# A nanobody against a bacterial PIN domain-containing protein

The starting design was a 123-residue nanobody, modelled against a helical face of a bacterial PIN domain-containing protein and the loops beside it. Nothing here was made or tested, so all structures and binding effects are computed predictions.

Target sequence: MTFLLDTNLLLWSVFERMRVPPAAVELLLDPSNDFVFSVASIWEVAIKSAKHPQTFFADAAKLRSSLLSLGYLELLIASEHAIASAGLPFHHRDPFDRLLVAQAIVEDLRLLTVDGGLTAYSSLIAAV

Starting design: EVQLVESGGGLVQAGGSLRLSCAASGFTSDLYTDGWYRQAPGKQRVVVASISFIDSITYSNSVKGRFTISRDNAKNTVYLQMNSLKPEDTAVYYCAKEIPLIARRRGSEYDYWGQGTQVTVSS

Modelled complex:
């Protein structure tokens, strides 16, 4: 099965393994699953690292190259994703999460997330 | 070929400081997260601090503000500066290099652990 990871799970899966929920650990260890990261997550990391370097620092270029070398698949942002995100019901969600949800729906991918609030958007959203 | 060696442990009075070192040799990949763990007598091993291959740093709540993790890539060495030590910090401290979970499922890549160094904080 192919899963899109939210930004938190993506980062934890790479360098904070102890924060990954047990259900997500089982999925990540299963060789039958493929994992996808969005350019939206790379952009979120770059913005947060530049804006709040004292509380969050991560090299987005190193993150992207490392994810690719580990076999993660990259999902680009298309206009269709951006348009779909505007049509989502307004919950108090940041624009990065809204774009990830829109990409999951448009691409028919399961989105793995630690934010149970996102499950209201679609049955494609799996909270762990 | 691959080796992690901790040093710098010992006995110190409460309020004192120690600096732990973890010297790495034989590693060819840089996709590891470097971590310090500790295990108190009769307890499970728990994470203390980590520094990822993208330089993201995390501390456990019990050590925030007192401990500092750092890395010297030229020396292939990771450090843990431990200040304001408390008796509850008494444990065997281990360094580790951990691979991402997706890499583990292939069975050819492993986490690596040092032998441990004892830290004892007397009151």
């Amino acid at each position: 099965m192919t899963f899109l990871l939210d930004t938190n799970l993506l980062l934890w899966s790479v360098f904070e393994r102890m924060r990954v929920p047990p259900a997500a650990v089982e999925l990540l260890l299963d060789p039958s699953n493929d994992f996808v990261f969005s350019v939206a997550s790379i952009w979120e990391v770059a913005i947060k690292s530049a804006k709040h370097p004292q509380t969050f620092f991560a090299d987005a270029a190193k993150l992207r190259s490392s994810l690719l070398s580990l076999g993660y698949l990259e999902l680009l942002i298309a206009s269709e994703h951006a348009i779909a995100s505007a049509g989502l019901p307004f919950h108090h969600r940041d624009p990065f999460d809204r774009l990830l949800v829109a990409q999951a729906i448009v691409e028919d991918l399961r989105l793995l997330t630690v934010d149970g609030g996102l499950t209201a958007y679609s049955s494609l959203i799996a909270a762990v | 070929e691959v080796q992690l060696v901790e040093s710098g442990g010992g006995l110190v009075q409460a309020g004192g400081s120690l600096r732990l070192s973890c010297a790495a040799s034989g590693f060819t990949s840089d996709l590891y997260t470097d971590g310090w763990y500790r295990q108190a007598p009769g307890k499970q091993r728990v994470v203390v601090a980590s520094i990822s291959f993208i330089d993201s740093i995390t501390y456990s709540n019990s050590v925030k503000g007192r401990f500092t993790i750092s890395r010297d890539n030229a020396k292939n060495t990771v450090y843990l500066q431990m200040n304001s030590l408390k008796p509850e910090d008494t444990a065997v401290y281990y360094c580790a290099k951990e691979i991402p979970l997706i890499a583990r499922r292939r069975g050819s890549e492993y986490d690596y652990w040092g032998q441990g160094t004892q830290v004892t904080v007397s009151s």

Numbering is sequential along each chain and follows no antibody scheme. All mutations were in the binder.

CDR2 lay over target V14, F15, F57 and the helix bearing K62 and L63, while CDR1 reached S66 and L70 further along that helix. CDR3 stretched from target R17 across a hydrophobic surface that included L28, L70 and Y72.

## CDR2 and the surface around target F15 and R17

The first design combined S56->F and R104->Q. In CDR2, S56 had rested on target F15, and in CDR3, R104 had sat near the like charge of target R17. Predicted affinity following these mutations turned out higher, and this became the working design. The new ring met target F15, F56 and F57, while Q104 only grazed target R17 and L29. Aromatic packing and relief of charge repulsion were both plausible causes, but they could not be separated.

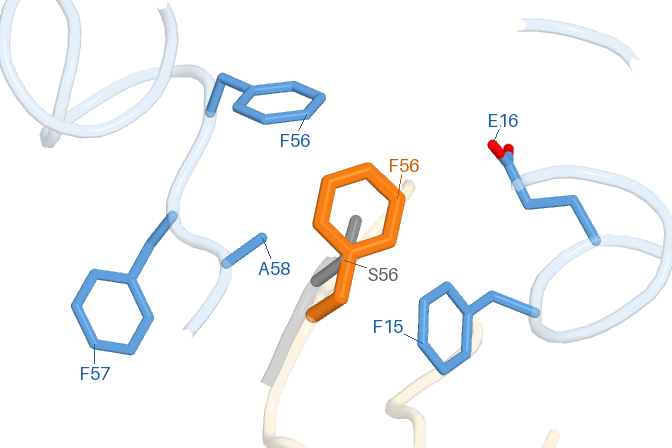
S56->F beside target F15, F56 and F57, with the old side chain gray, the new one orange and target residues blue. These views use one predicted model apiece and draw its polar contacts as dashes; the text goes by what most predictions agree on, which may be fewer bonds.

S52->M and T58->Y changed CDR2 residues that had touched target F15 and E16, respectively. The variant was set against the working design, and its computed binding was inferior, so it was dropped. M52 added contact with target V14, but binder P100 lost its own contact there, and Y58 hardly reached target E16. The methionine may have crowded P100, or the tyrosine may have fitted poorly.

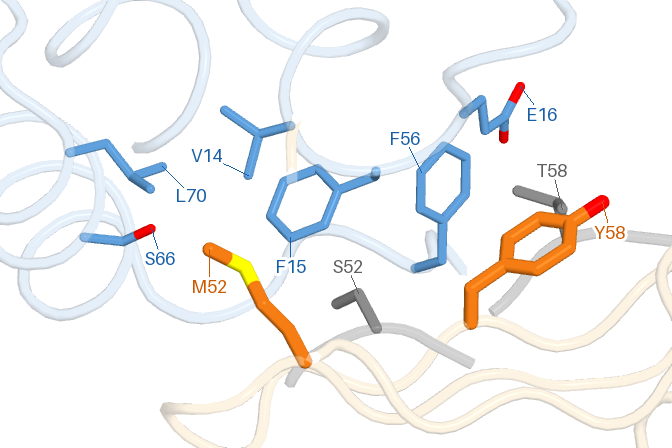
S52->M and T58->Y with target V14, F15 and E16.

## The CDR3 and CDR2 hydrophobic contacts

L101->D replaced a CDR3 leucine that lay among target R17, V20, V25, L28 and L29. With it applied, binding was predicted to be reduced, and leucine stayed. The aspartate formed a salt bridge with target R17 but lost V20 and V25. The new ion pair probably could not repay the cost of stripping water from a carboxylate in a largely nonpolar site.

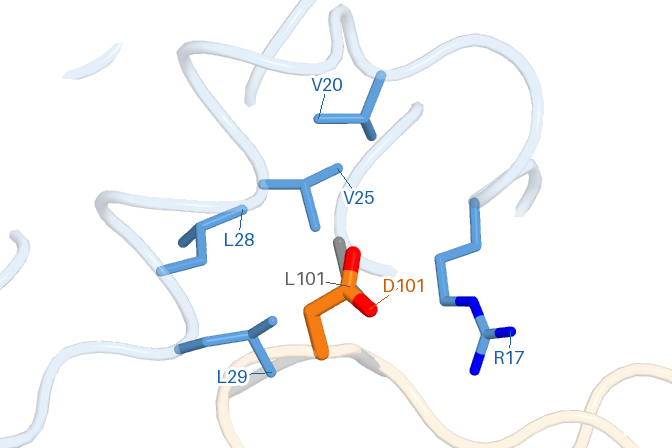
L101->D among target R17, V20, V25, L28 and L29.

The next design carried T33->I, S52->F and P100->F. T33 in CDR1 had skimmed target V14 and F15, S52 had contacted target F15, and P100 had sat against target V14 and L70. With the working design as the baseline, these mutations sharply lowered predicted affinity and were discarded. No reliable bound arrangement emerged, so contacts could not explain the loss. Larger side chains may have overfilled the space around target V14, and removing proline may have loosened CDR3.

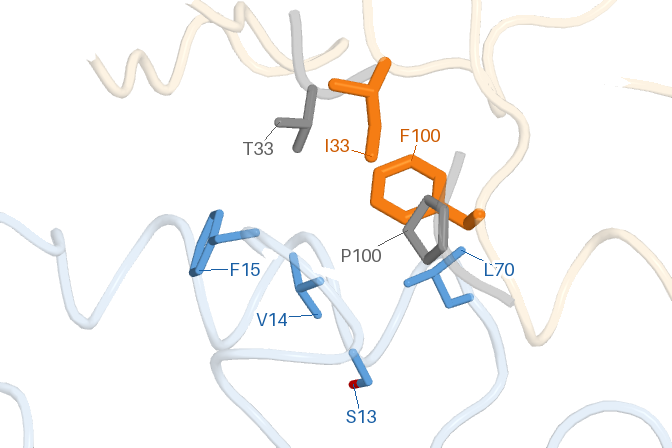
P100->F and T33->I with target S13, V14, F15 and L70.

L101->I rearranged the branching of the side chain that met target R17, V20, V25, L28 and L29. Next to the working design, the variant was predicted to bind about equally well, and leucine was retained. Isoleucine reached the same residues, suggesting that hydrophobic character mattered more here than exact shape.

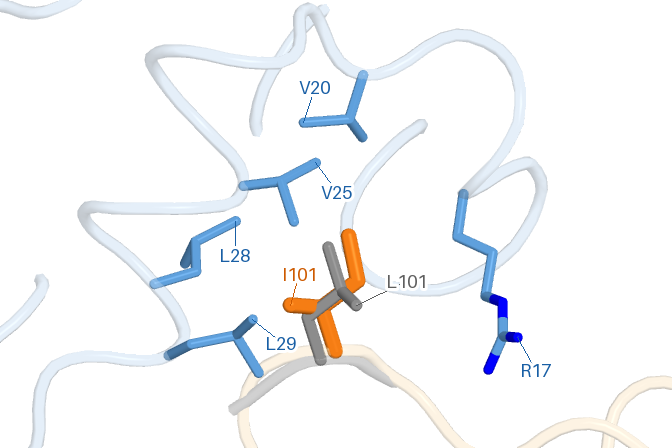
L101->I among target R17, V20, V25, L28 and L29.

I54->Q was paired with A103->P. I54 had nestled against target F15, K62 and L63, whereas A103 had only brushed target L70. Modelled affinity following the pair turned out far lower, and neither was kept. The variant could not be placed on the target with confidence. A polar amide may have spoiled the hydrophobic fit of CDR2, or proline may have distorted the CDR3 backbone.

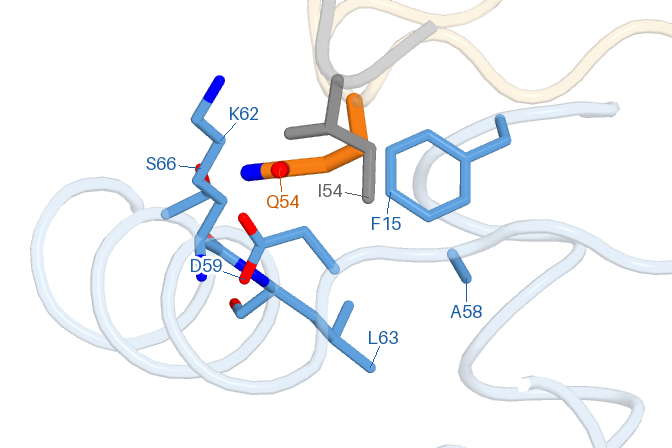
I54->Q, laid onto the working design's pose, with target F15, K62 and L63.

I102->V shortened a CDR3 side chain lying against target L70 and Y72. Set against the working design, its predicted binding was essentially indistinguishable, so isoleucine stayed. Valine held both contacts and also met target F35. The extra carbon of isoleucine apparently contributed little.

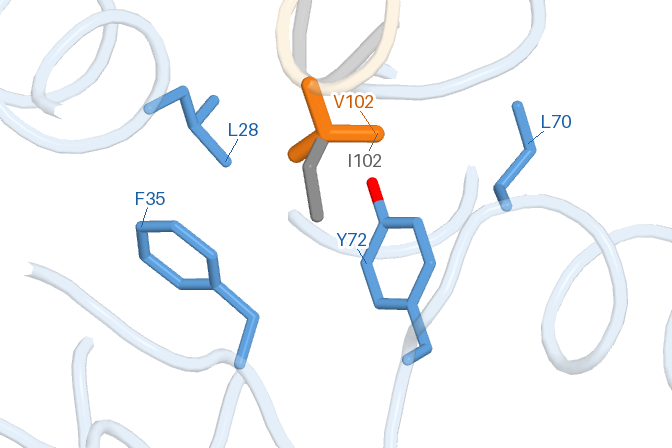
I102->V beside target F35, L70 and Y72.

Another design combined F56->L, E98->D and L101->S. Binder F56 had engaged target F15, F56 and F57, E98 was then only lightly touching target R17, and L101 had occupied the patch around target V20. With these applied, binding was expected to be greatly reduced, and the working design stood. L56 made only glancing contacts, D98 remained at the fringe of target R17, and S101 kept just target L28 and L29. Weaker hydrophobic packing in both loops was the likely cause.

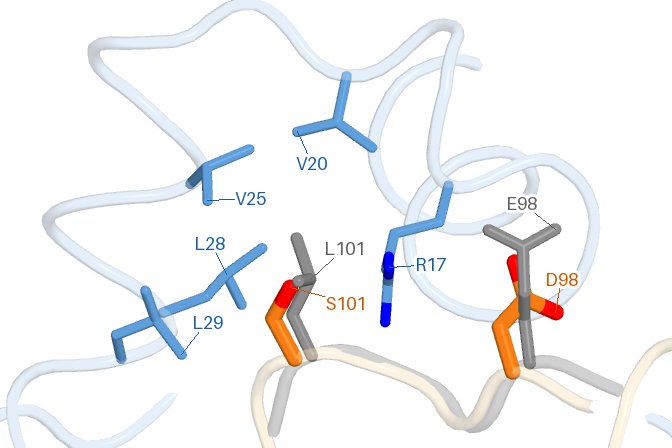
L101->S and E98->D with target R17, V20, V25, L28 and L29.

I102->Y put an aromatic ring where isoleucine had met target L70 and Y72. Relative to the working design, it lowered computed affinity and was not adopted. Tyrosine kept those neighbours, added target F35 and G71, and hydrogen-bonded to the G71 backbone, while binder L101 lost target L29. The added contacts did not explain the decline, though the bulky ring may have shifted the loop unfavorably.

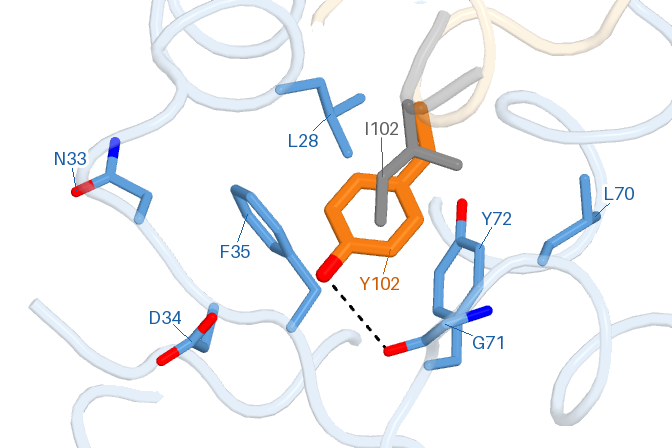
I102->Y beside target F35, L70, G71 and Y72.

## CDR3 between target R17 and the P31 loop

E98->D, P100->N and Q104->R came together. E98 had been in marginal contact with target R17, P100 had rested on target V14 and L70, and Q104 had grazed target R17 and L29. Next to the working design, this variant was predicted to bind far worse and was set aside. N100 kept the proline's neighbours, D98 scarcely reached target R17, and R104 again placed a positive charge near it. Renewed repulsion and a more flexible loop could both have contributed.

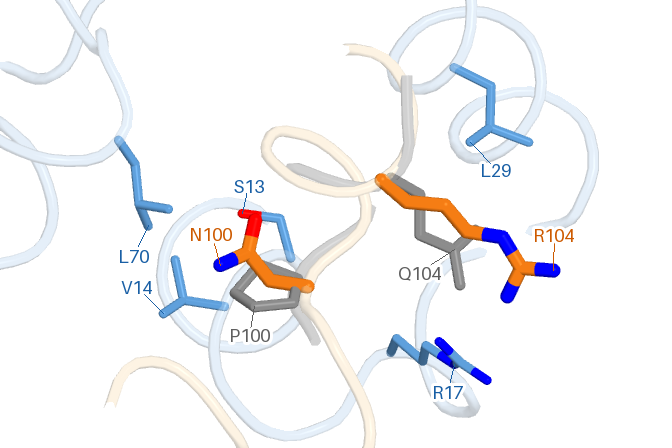
P100->N and Q104->R with target V14, R17, L29 and L70.

The following design carried L101->N, R105->E and R106->L. L101 had covered the patch around target V20, and R106 had brushed target S69 and L70. R105 had lain along target L29 and P31, hydrogen-bonding to the backbone of target D30 and N33. Predicted affinity after these mutations turned out much lower, and none was carried forward. There was no dependable pose to inspect. Asparagine was probably too polar for its site, and glutamate could not have donated the hydrogen bonds that an arginine side chain offers.

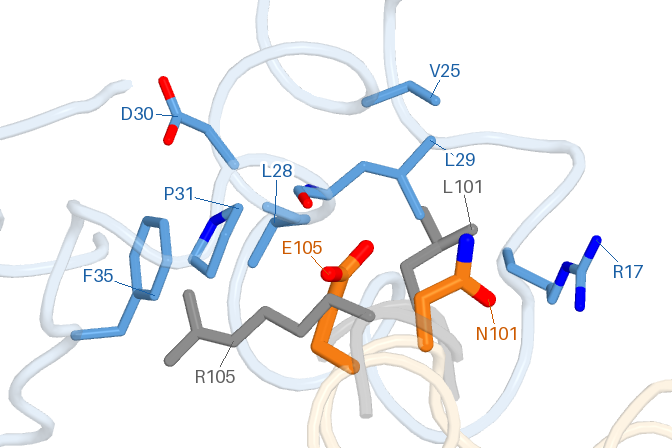
L101->N and R105->E, laid onto the working design's pose, with target R17, L28, L29, D30 and P31.

F56->M and R105->N altered the ring among the target's phenylalanines and the arginine bonded to the backbone of target D30 and N33. When the variant was set against the working design, its modelled binding proved inferior, and it was dropped. M56 touched target F15 and A58 but lost target F56 and F57, while N105 lost the backbone hydrogen bonds. Either loss may have outweighed the gains elsewhere, which included a hydrogen bond from binder T58 to target E16.

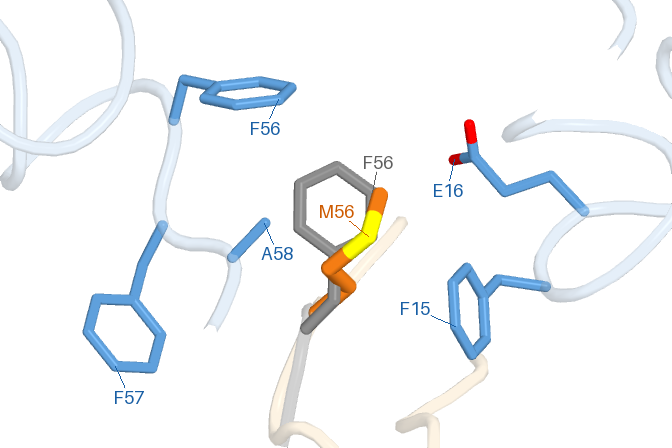
F56->M in the binder beside target F15, F56, F57 and A58.

## The flanks at target F57 and R17

D55->W replaced a CDR2 aspartate that had scarcely reached target F57. With it applied, binding was predicted to be enhanced, and this became the working design, alongside the earlier S56->F and R104->Q. Tryptophan settled against target F57, probably offering the ring a better partner than a carboxylate had. Other contacts shifted too: binder D30 formed a salt bridge with target K62, binder L31 and I54 regained target S66 and A58, respectively, and binder L101 lost target L29.

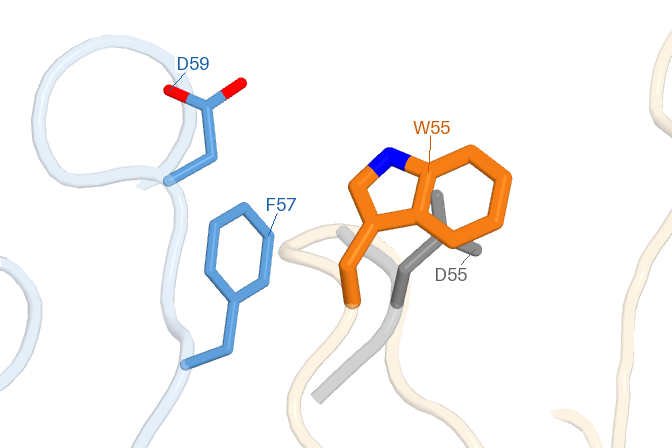
D55->W beside target F57 and D59.

D111->L removed a CDR3 aspartate that had formed a salt bridge with target R17. With the updated working design as the baseline, it lowered predicted affinity, and aspartate stayed. Leucine found no lasting contact, and binder I99 lost its backbone hydrogen bond to target R17, although binder Q104 gained a hydrogen bond to that arginine. The aspartate may have both balanced the arginine's charge and held it in position.

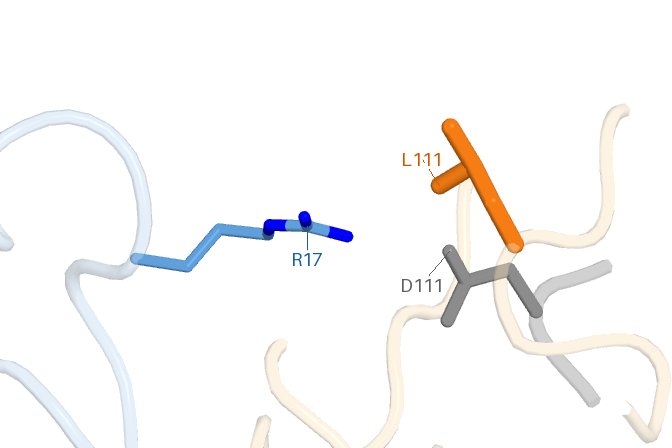
D111->L with target R17.

## CDR3 along target S13 and V20

F56->S, E98->D and L101->T were applied together. In the working design, binder F56 touched target F15 and F56, and E98 formed a salt bridge with target R17. L101 met target R17, V20 and L28 and shared a backbone hydrogen bond with target S13. Next to that design, the variant was computed to bind far worse and was discarded. S56 traded ring contacts for a backbone hydrogen bond with target F57, and the shorter D98 lost the salt bridge. T101 kept target S13 and L28 and added L29, but lost R17 and V20. These losses probably compounded one another.

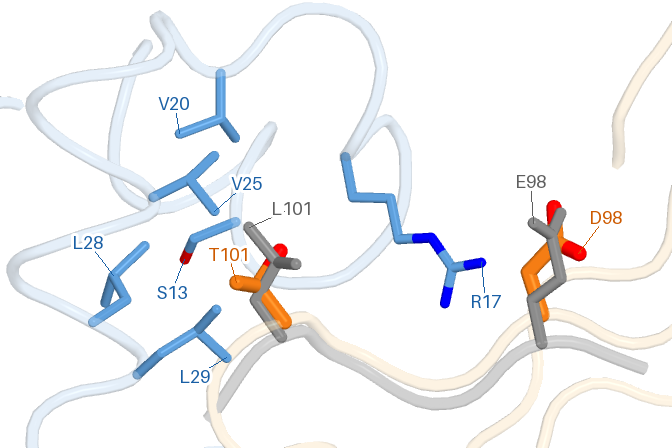
L101->T and E98->D with target S13, R17, V20, L28 and L29.

T58->N, I99->V and L101->V were also applied together. T58 had leaned on target E16, the I99 backbone had bonded to target R17, and L101 had contacted target S13, R17, V20 and L28. Predicted affinity following these mutations turned out higher, and all three entered the working design. N58 only skimmed target F15 and E16, and V99 kept the backbone bond. V101 preserved the leucine's contacts and also pressed against target S13. Binder I102 gained packing and a backbone hydrogen bond with S13, and binder I54 reached target V14, while some contacts with target D30, S66 and L70 were lost. The smaller valines may have let CDR3 sit closer, but no single mutation could be credited.

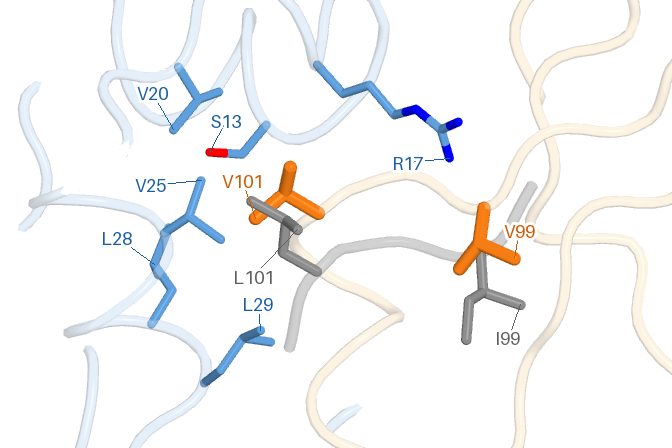
L101->V and I99->V with target S13, R17, V20 and L28.

## The whole interface

That design was the best overall, with a confidently modelled interface and far better predicted binding than the start. It carried D55->W, S56->F, T58->N, I99->V, L101->V and R104->Q.

Final design: EVQLVESGGGLVQAGGSLRLSCAASGFTSDLYTDGWYRQAPGKQRVVVASISFIWFINYSNSVKGRFTISRDNAKNTVYLQMNSLKPEDTAVYYCAKEVPVIAQRRGSEYDYWGQGTQVTVSS

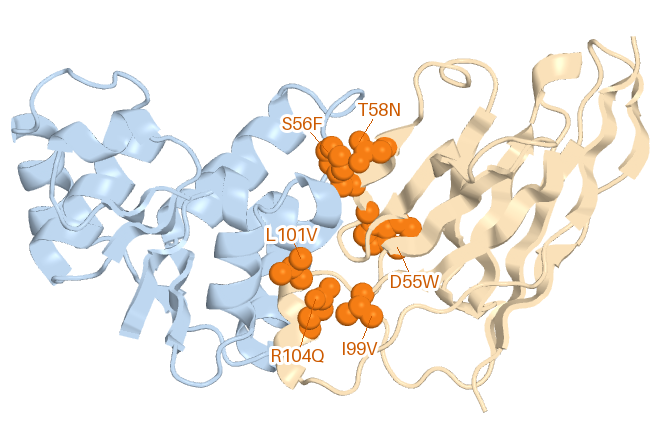
The final complex, with the target pale blue, the binder pale orange and side chains that differ from the start as orange spheres.

In CDR2, the predictions favored aromatic residues at 55 and 56 against target F15, F56 and F57, with hydrophobic I54 beside them and a small residue at 52. Only position 55 was varied alone, so the other preferences are less certain.

In CDR3, they favored aliphatic side chains at 101, facing target V20 and L28, and isoleucine or valine at 102, facing target L70 and Y72. Target R17 was best matched by an acid at binder 111. Combined mutations also pointed to glutamate at 98, proline at 100, a neutral residue at 104 and arginine at 105 to reach the target backbone.

The predictions argued against polar or charged residues at the hydrophobic positions, bulky replacements at 52, 100 or 102, and positive charge beside target R17. An added salt bridge or hydrogen bond did not improve predicted binding when the side chain otherwise fitted its site poorly.